User: The target is the tail fiber assembly protein from Aeromonas.

Target sequence: MNIEILDSDGSVVNVIVATEQFAEEVHPGRWRTQPVELPPSIAEVVTIKLMEIKAEAERRITALDWRLQRAQERELIGESGVETVQDVLLLREQIRQASNAAELAVSTLTDVGAVQAFTW

Starting nanobody, numbered sequentially along its chain: QVQLVESGGGLVQAGGSLRLSCAASGSSISNYPIGWYRQAPGKQRELVAAIFITGITVYADSVKGRFTLSRDNAKNTVYLQMNSLKPEDTAVYYCNVLGGTSYWGQGTQVTVSS

A model of the two together, with the target as the first chain:
């Protein structure tokens, strides 16, 4: 294991690969095990990525609200040859289908790096 | 802007196979997540398979195990291999960028006879 060797101020002055027994024999009271930052679990990373996918889908759908309102107003005045309510609603559905597919894709991954790098 | 053109449809007996092509121009296909969709008469267009930029693929339950996506970057084309075809697979098939535009190609007709 990695052992941090400490000076009298408690500052790290060296790192060695040794047992705790060796560290105590050679540097009595002047060492500690190096803190190990645990990597995130696959389940944790997947959960976060799924939340991100859902949030991004909502952002994309909400970004269409002004186009939906515009389409509604244009239909009320009988304007033709422009983006319709149906056009916008179908585009919103395409976004939902894409995000659902993205969530399925992420759920099949077993590598933390692959989940973190996933884009849609 | 990428342009996508579908081809490879046809008439096939139940249990048969077809390979559909989604050929890209104007940009590299590898820069886009691509979906294959189908629309049967009287039904809404549905996503049946998708390939993401990283190459990960997903499938609708109705086609899982029978359909396979692949991408050939040298030919700038995504393929949908359709095996063990059933009459309910009969539809016009389209490819498009996932979450893409309102513009759709002509599609390619797949007809599966019993």

All structures and binding outcomes here are computed predictions rather than measurements.

What does p.Pro33Ala do in CDR1, where the binder's proline makes no steady target contact?

Advisor: The predicted effect is neutral, so the parent stays. Alanine makes no steady contact either, and the proline ring appears dispensable.

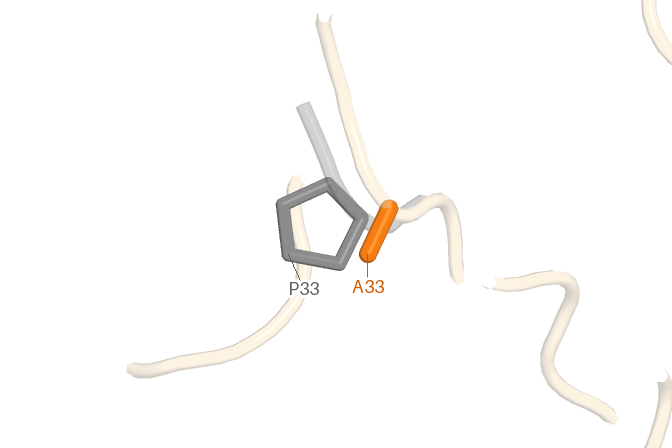
Close-up of p.Pro33Ala, with no target residue near enough to draw; close-ups show old side chains gray, new ones orange and target residues blue. Each close-up shows one of several predicted models, with close polar atoms joined by dashes; the discussion ignores those that don't recur across predictions.

User: In CDR2, Ile56 rests against the target's Ala105, Leu109 and Phe118. What about p.Ile56Glu?

Advisor: The predicted effect is positive, and this design becomes the parent. Glutamate keeps the contacts with Leu109 and Phe118 but lets go of Ala105. A polar tip may suit a partly exposed position, though the contacts alone don't explain the gain.

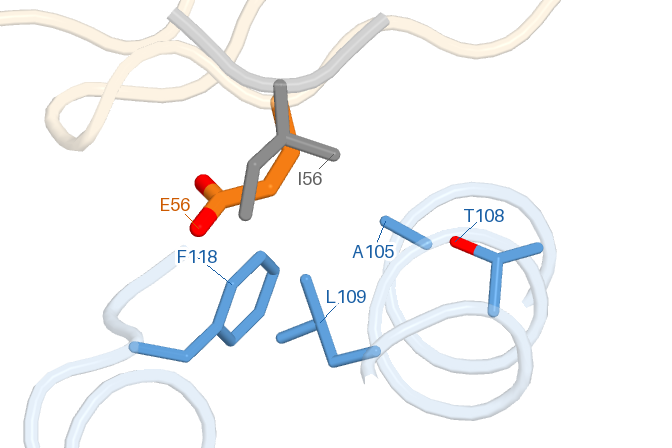
p.Ile56Glu with target Ala105, Thr108, Leu109 and Phe118.

User: Next are p.Gly99Lys and p.Gly100Tyr together, in CDR3. Gly99 grazes the target's Arg60, Gln94, Ile95 and Ala98, and Gly100 brushes its Leu91, Gln94 and Ile95.

Advisor: The pair has a strongly negative predicted effect, with no reliable binding pose. Two large side chains may crowd the target's helix, or lysine may repel Arg60, but neither substitution can be singled out.

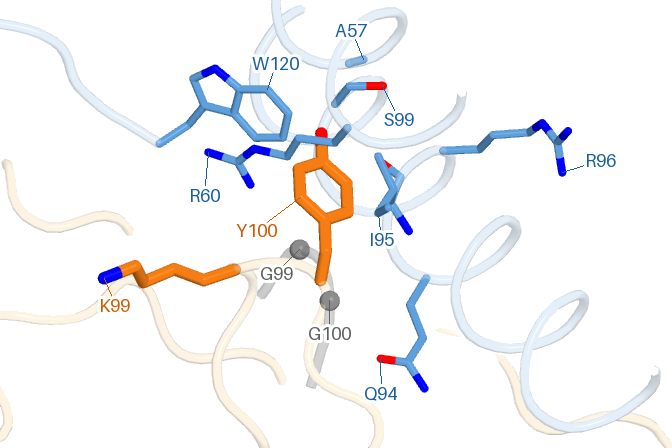
p.Gly99Lys and p.Gly100Tyr overlaid on the parent's pose, near target Arg60, Gln94 and Ile95.

User: How about p.Thr54Pro with p.Leu98Ile? Thr54 in CDR2 lightly touches target Ala117, Phe118 and Thr119, while Leu98 in CDR3 just reaches target Ala98.

Advisor: Here the predicted effect is strongly negative, and the nanobody finds no dependable placement. Proline restricts the backbone and isoleucine branches close to it, so either could distort its loop.

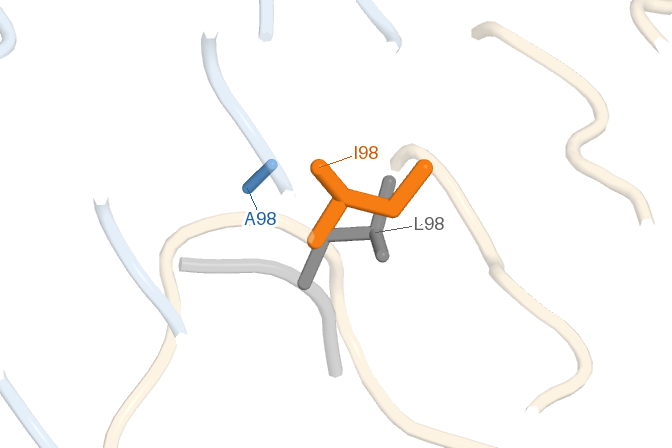
The p.Leu98Ile substitution with target Ala98.

User: In this parent, Pro33 lies against the target's Trp120, and Leu98 still skims its Ala98. What comes of p.Pro33Phe plus p.Leu98Val?

Advisor: The predicted effect is very negative, without a convincing pose. Phenylalanine might crowd Trp120, and valine might fall short of Ala98; the pair leaves the cause open.

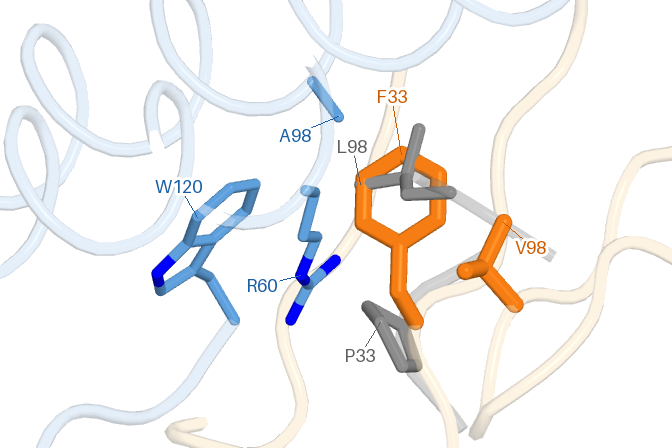
p.Pro33Phe and p.Leu98Val overlaid on the parent's pose, with target Arg60, Ala98 and Trp120.

User: And p.Leu98Ile alone, at that light contact with target Ala98?

Advisor: Even alone, its predicted effect is strongly negative. No reliable pose emerges, so this substitution could account for the earlier loss alongside p.Thr54Pro. Isoleucine is as large and hydrophobic as leucine, which suggests that shape matters here.

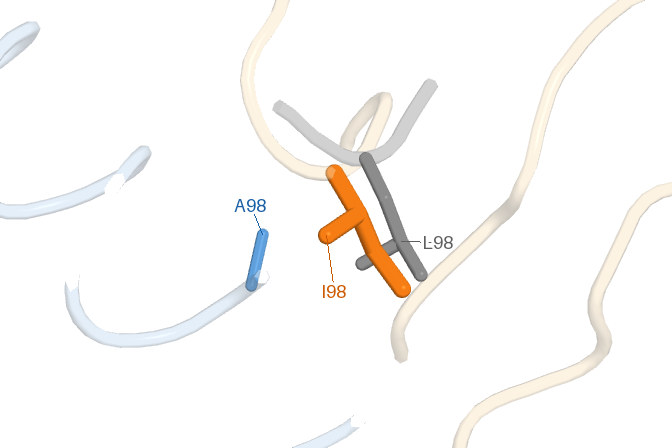
p.Leu98Ile beside target Ala98.

User: What if p.Leu98Gly removes the side chain facing target Ala98?

Advisor: Again the predicted effect is sharply negative, and the binding pose is uncertain. Leucine probably fills space or supports CDR3 in a way that its slim target contact understates.

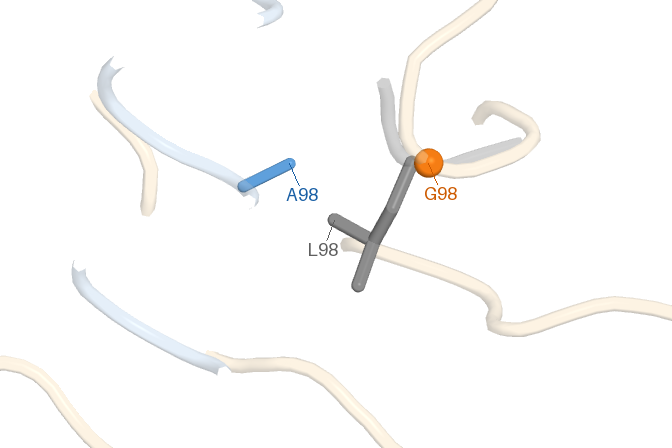
p.Leu98Gly overlaid on the parent's pose, with target Ala98.

User: Thr101 in CDR3 has a backbone hydrogen bond with the target's Gln94. How does p.Thr101Leu fare?

Advisor: Its predicted effect is negative, and the parent is kept. Leucine makes no steady target contact. A backbone bond needs no particular side chain, but threonine may hold the loop in the shape that permits it.

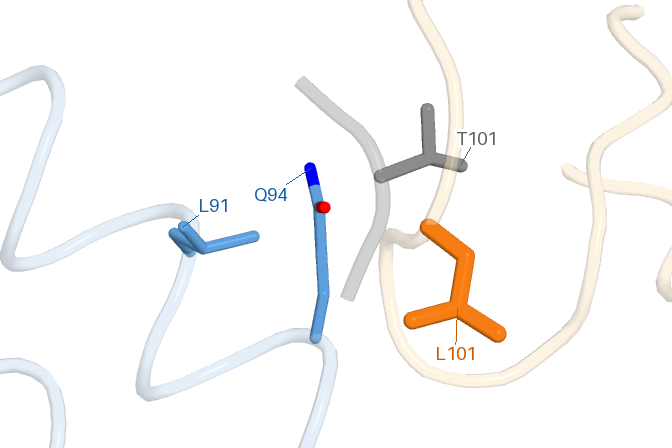
p.Thr101Leu with target Leu91 and Gln94.

User: What does p.Gly100Pro do, where glycine only brushes target Leu91, Gln94 and Ile95?

Advisor: It has a positive predicted effect and joins Glu56 in the new parent. Proline settles against Leu91 and Ile95, although the binder's framework Trp104 loses contact with Gln94. The ring likely covers this hydrophobic patch while stiffening CDR3.

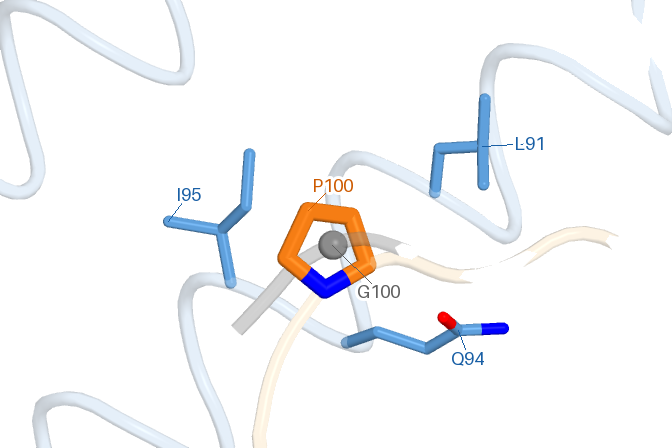
p.Gly100Pro with target Leu91, Gln94 and Ile95.

User: Ile53 in CDR2 has a faint contact with the target's Thr119. What about p.Ile53Thr?

Advisor: The predicted effect is negligible, leaving the parent unchanged. Threonine touches Thr119 just as lightly, so this position seems not to need a hydrophobic side chain.

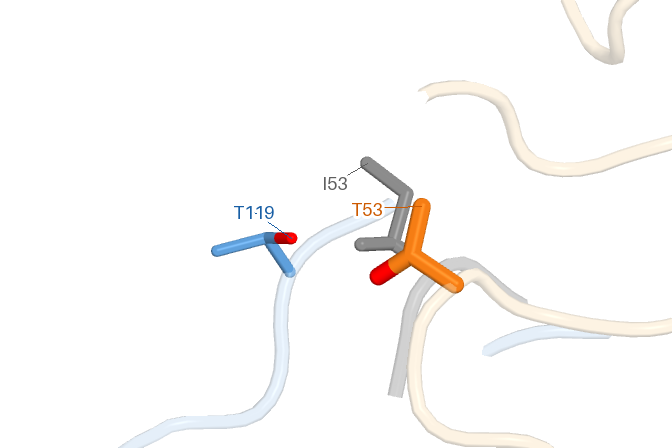
p.Ile53Thr with target Thr119.

User: Glu56 sits against target Leu109 and Phe118. What happens with p.Glu56Thr?

Advisor: The predicted effect is neutral, and Glu56 stays. Threonine contacts Ala105 instead, and the binder's Arg45 gains a backbone hydrogen bond with target Gln97. The negative charge therefore looks unnecessary.

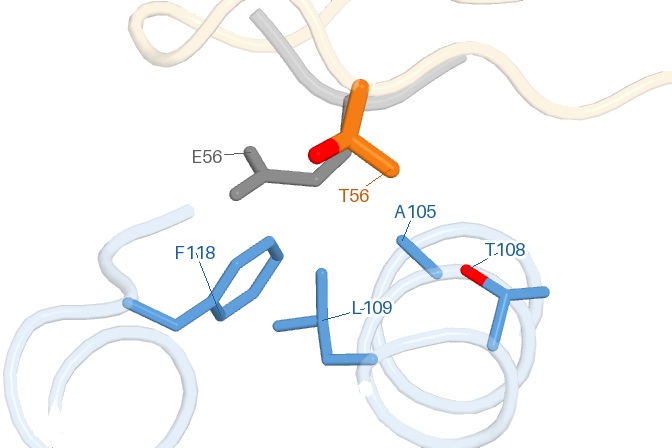
p.Glu56Thr with target Ala105, Thr108, Leu109 and Phe118.

User: Now take p.Thr54Phe with p.Pro100Gly. Thr54 grazes target Ala117 and Phe118, and Pro100 covers target Leu91 and Ile95.

Advisor: Together their predicted effect is strongly negative, with no trustworthy pose. Restoring glycine gives up an earlier gain, but previous parents held a pose with it, so the bulky phenylalanine probably adds to the damage.

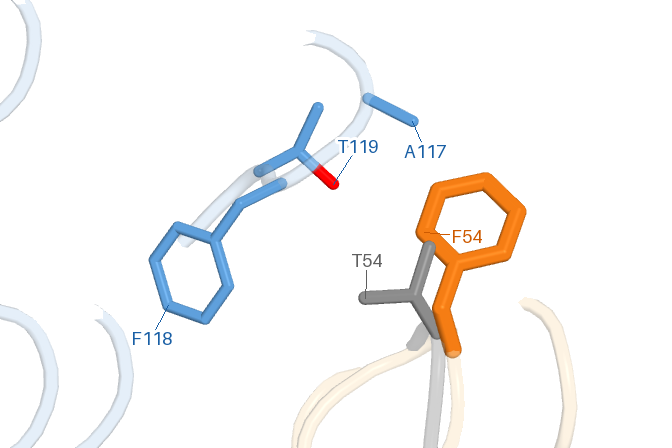
p.Thr54Phe overlaid on the parent's pose, with target Ala117, Phe118 and Thr119.

User: Phe52 in CDR2 nestles among the target's Ala101, Ala102, Ala105, Phe118 and Trp120. What does p.Phe52Val do?

Advisor: The predicted effect is heavily negative. The nanobody no longer docks with any certainty, probably because valine cannot span the space between the helix's small alanines and the two aromatic residues.

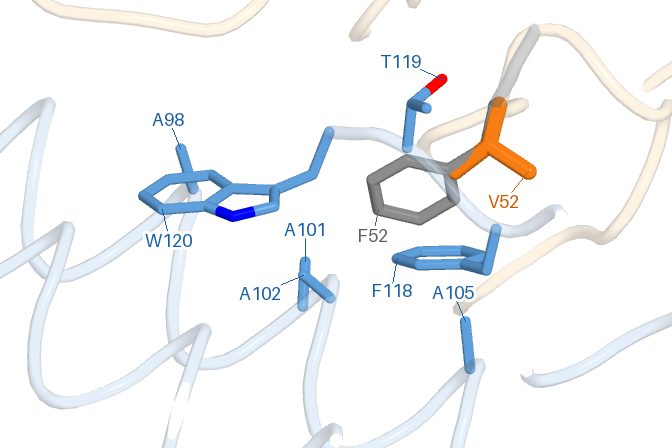
p.Phe52Val overlaid on the parent's pose, with target Ala101, Ala102, Ala105, Phe118 and Trp120.

User: What about p.Thr54Asn with p.Glu56Thr? Thr54 skims target Ala117 and Phe118, and Glu56 leans on target Leu109 and Phe118.

Advisor: For this pair the predicted effect is positive, and both enter the parent. Asn54 lightly touches Leu109 and Phe118, while Thr56 rests on Ala105. Since p.Glu56Thr alone is neutral, asparagine seems to make the difference, at least beside Thr56. It may favor the CDR2 turn, as its sparse contacts explain little.

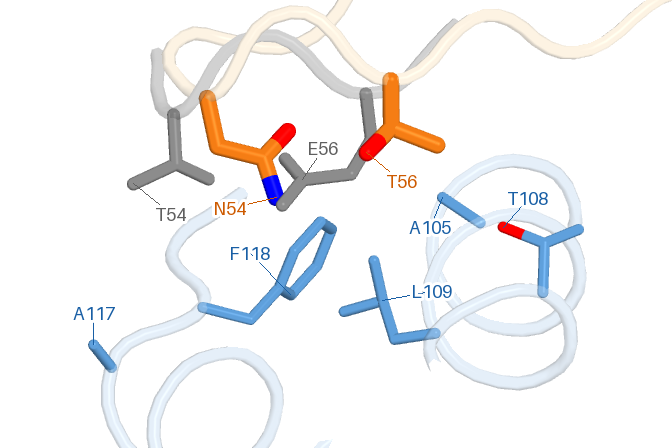
p.Thr54Asn and p.Glu56Thr with target Ala105, Leu109, Ala117 and Phe118.

User: How does p.Pro100Ile fare, given proline's contacts with target Leu91 and Ile95?

Advisor: The predicted effect is negative, so proline stays. Isoleucine reaches the same two residues, and the binder's Leu47 gains a backbone hydrogen bond with target Gln97. Proline's advantage may therefore lie in rigidity as well as hydrophobic contact.

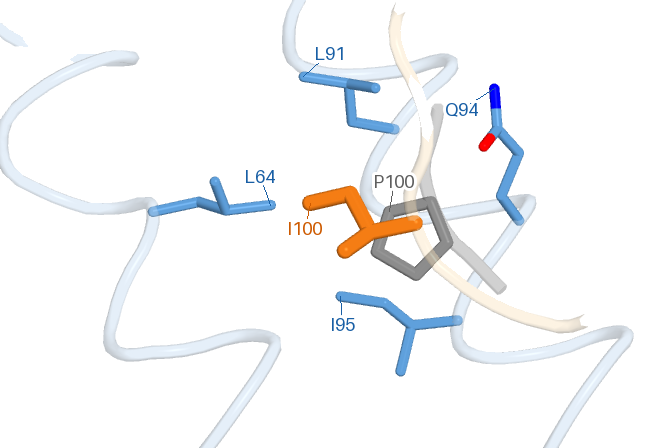
p.Pro100Ile with target Leu64, Leu91, Gln94 and Ile95.

User: Leu98 now sits firmly against target Ala98. What follows from p.Leu98Gln?

Advisor: A strongly negative effect is predicted. Glutamine still contacts Ala98, but the nanobody shifts: Pro100 leaves target Leu91 and Ile95, and Thr101 loses its hydrogen bond with target Gln94. Positioning CDR3 seems to take both leucine's shape and its nonpolar character.

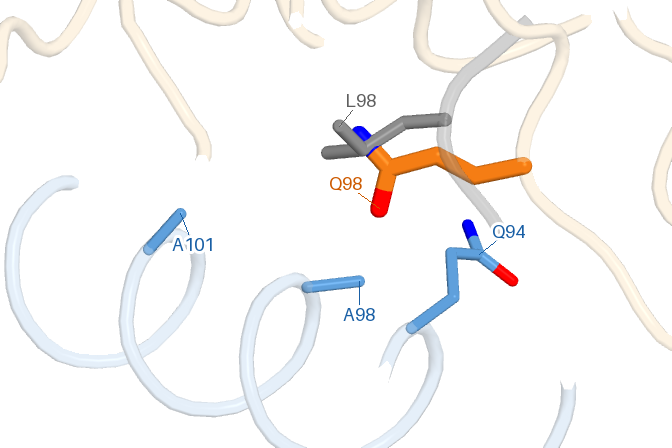
p.Leu98Gln with target Gln94, Ala98 and Ala101.

User: Val58 in CDR2 lies on the target's Ala101, Leu104 and Ala105. What about p.Val58Arg?

Advisor: Its predicted effect is very negative, and no credible pose remains. A long, charged side chain probably cannot fit against this close, nonpolar helix face.

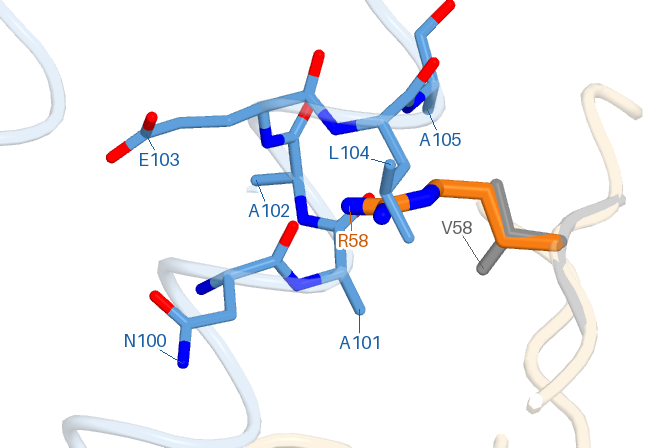
p.Val58Arg overlaid on the parent's pose, near target Ala101, Leu104 and Ala105.

User: And p.Ile53Trp, where isoleucine just grazes target Thr119?

Advisor: The predicted effect is strongly negative. Tryptophan presses against Thr119 and Trp120, while the binder's Phe52 loses its own contact with Trp120. The added bulk seems to disrupt a more valuable interaction.

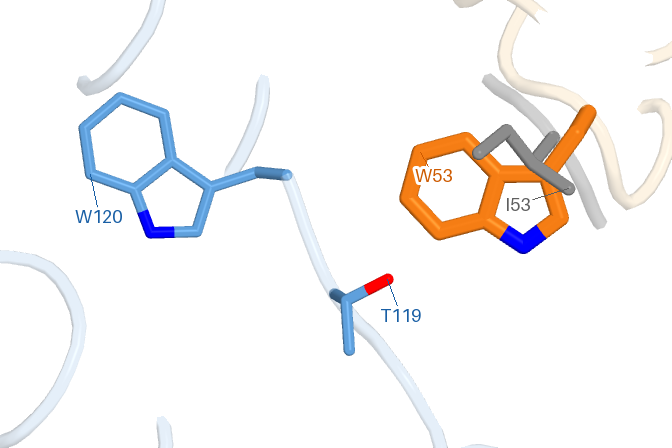
p.Ile53Trp with target Thr119 and Trp120.

User: Which design is best overall, and what does this target want from a binder?

Advisor: The best carries p.Thr54Asn, p.Ile56Thr and p.Gly100Pro. It is predicted to bind far better than the start, with a confidently modelled interface.

Its sequence is: QVQLVESGGGLVQAGGSLRLSCAASGSSISNYPIGWYRQAPGKQRELVAAIFINGTTVYADSVKGRFTLSRDNAKNTVYLQMNSLKPEDTAVYYCNVLGPTSYWGQGTQVTVSS

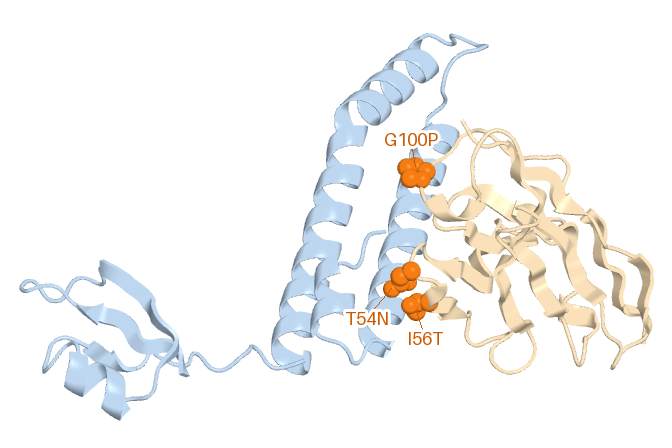
The final complex, with the target pale blue, the binder pale orange and side chains that differ from the start as orange spheres.

The predictions favor close, nonpolar contact along one target helix and the nearby aromatic residues. In CDR2, that means a large aromatic side chain, Phe52, between the target's alanines and its Phe118 and Trp120, and a compact hydrophobic one, Val58, on target Ala101, Leu104 and Ala105. Polar residues suit the margin, with Asn54 paired with Thr56.

In CDR3, they favor leucine specifically at 98 against target Ala98, a rigid Pro100 on target Leu91 and Ile95, and Thr101 with its backbone bond to target Gln94. Framework Leu47 adds an untested contact with target Gln97.

They disfavor shrinking Phe52, replacing Leu98 even with isoleucine, and placing arginine at 58, tryptophan at 53 or leucine at 101. Bulk at 54 or across 99 and 100 also looks risky, though that evidence comes only from paired substitutions.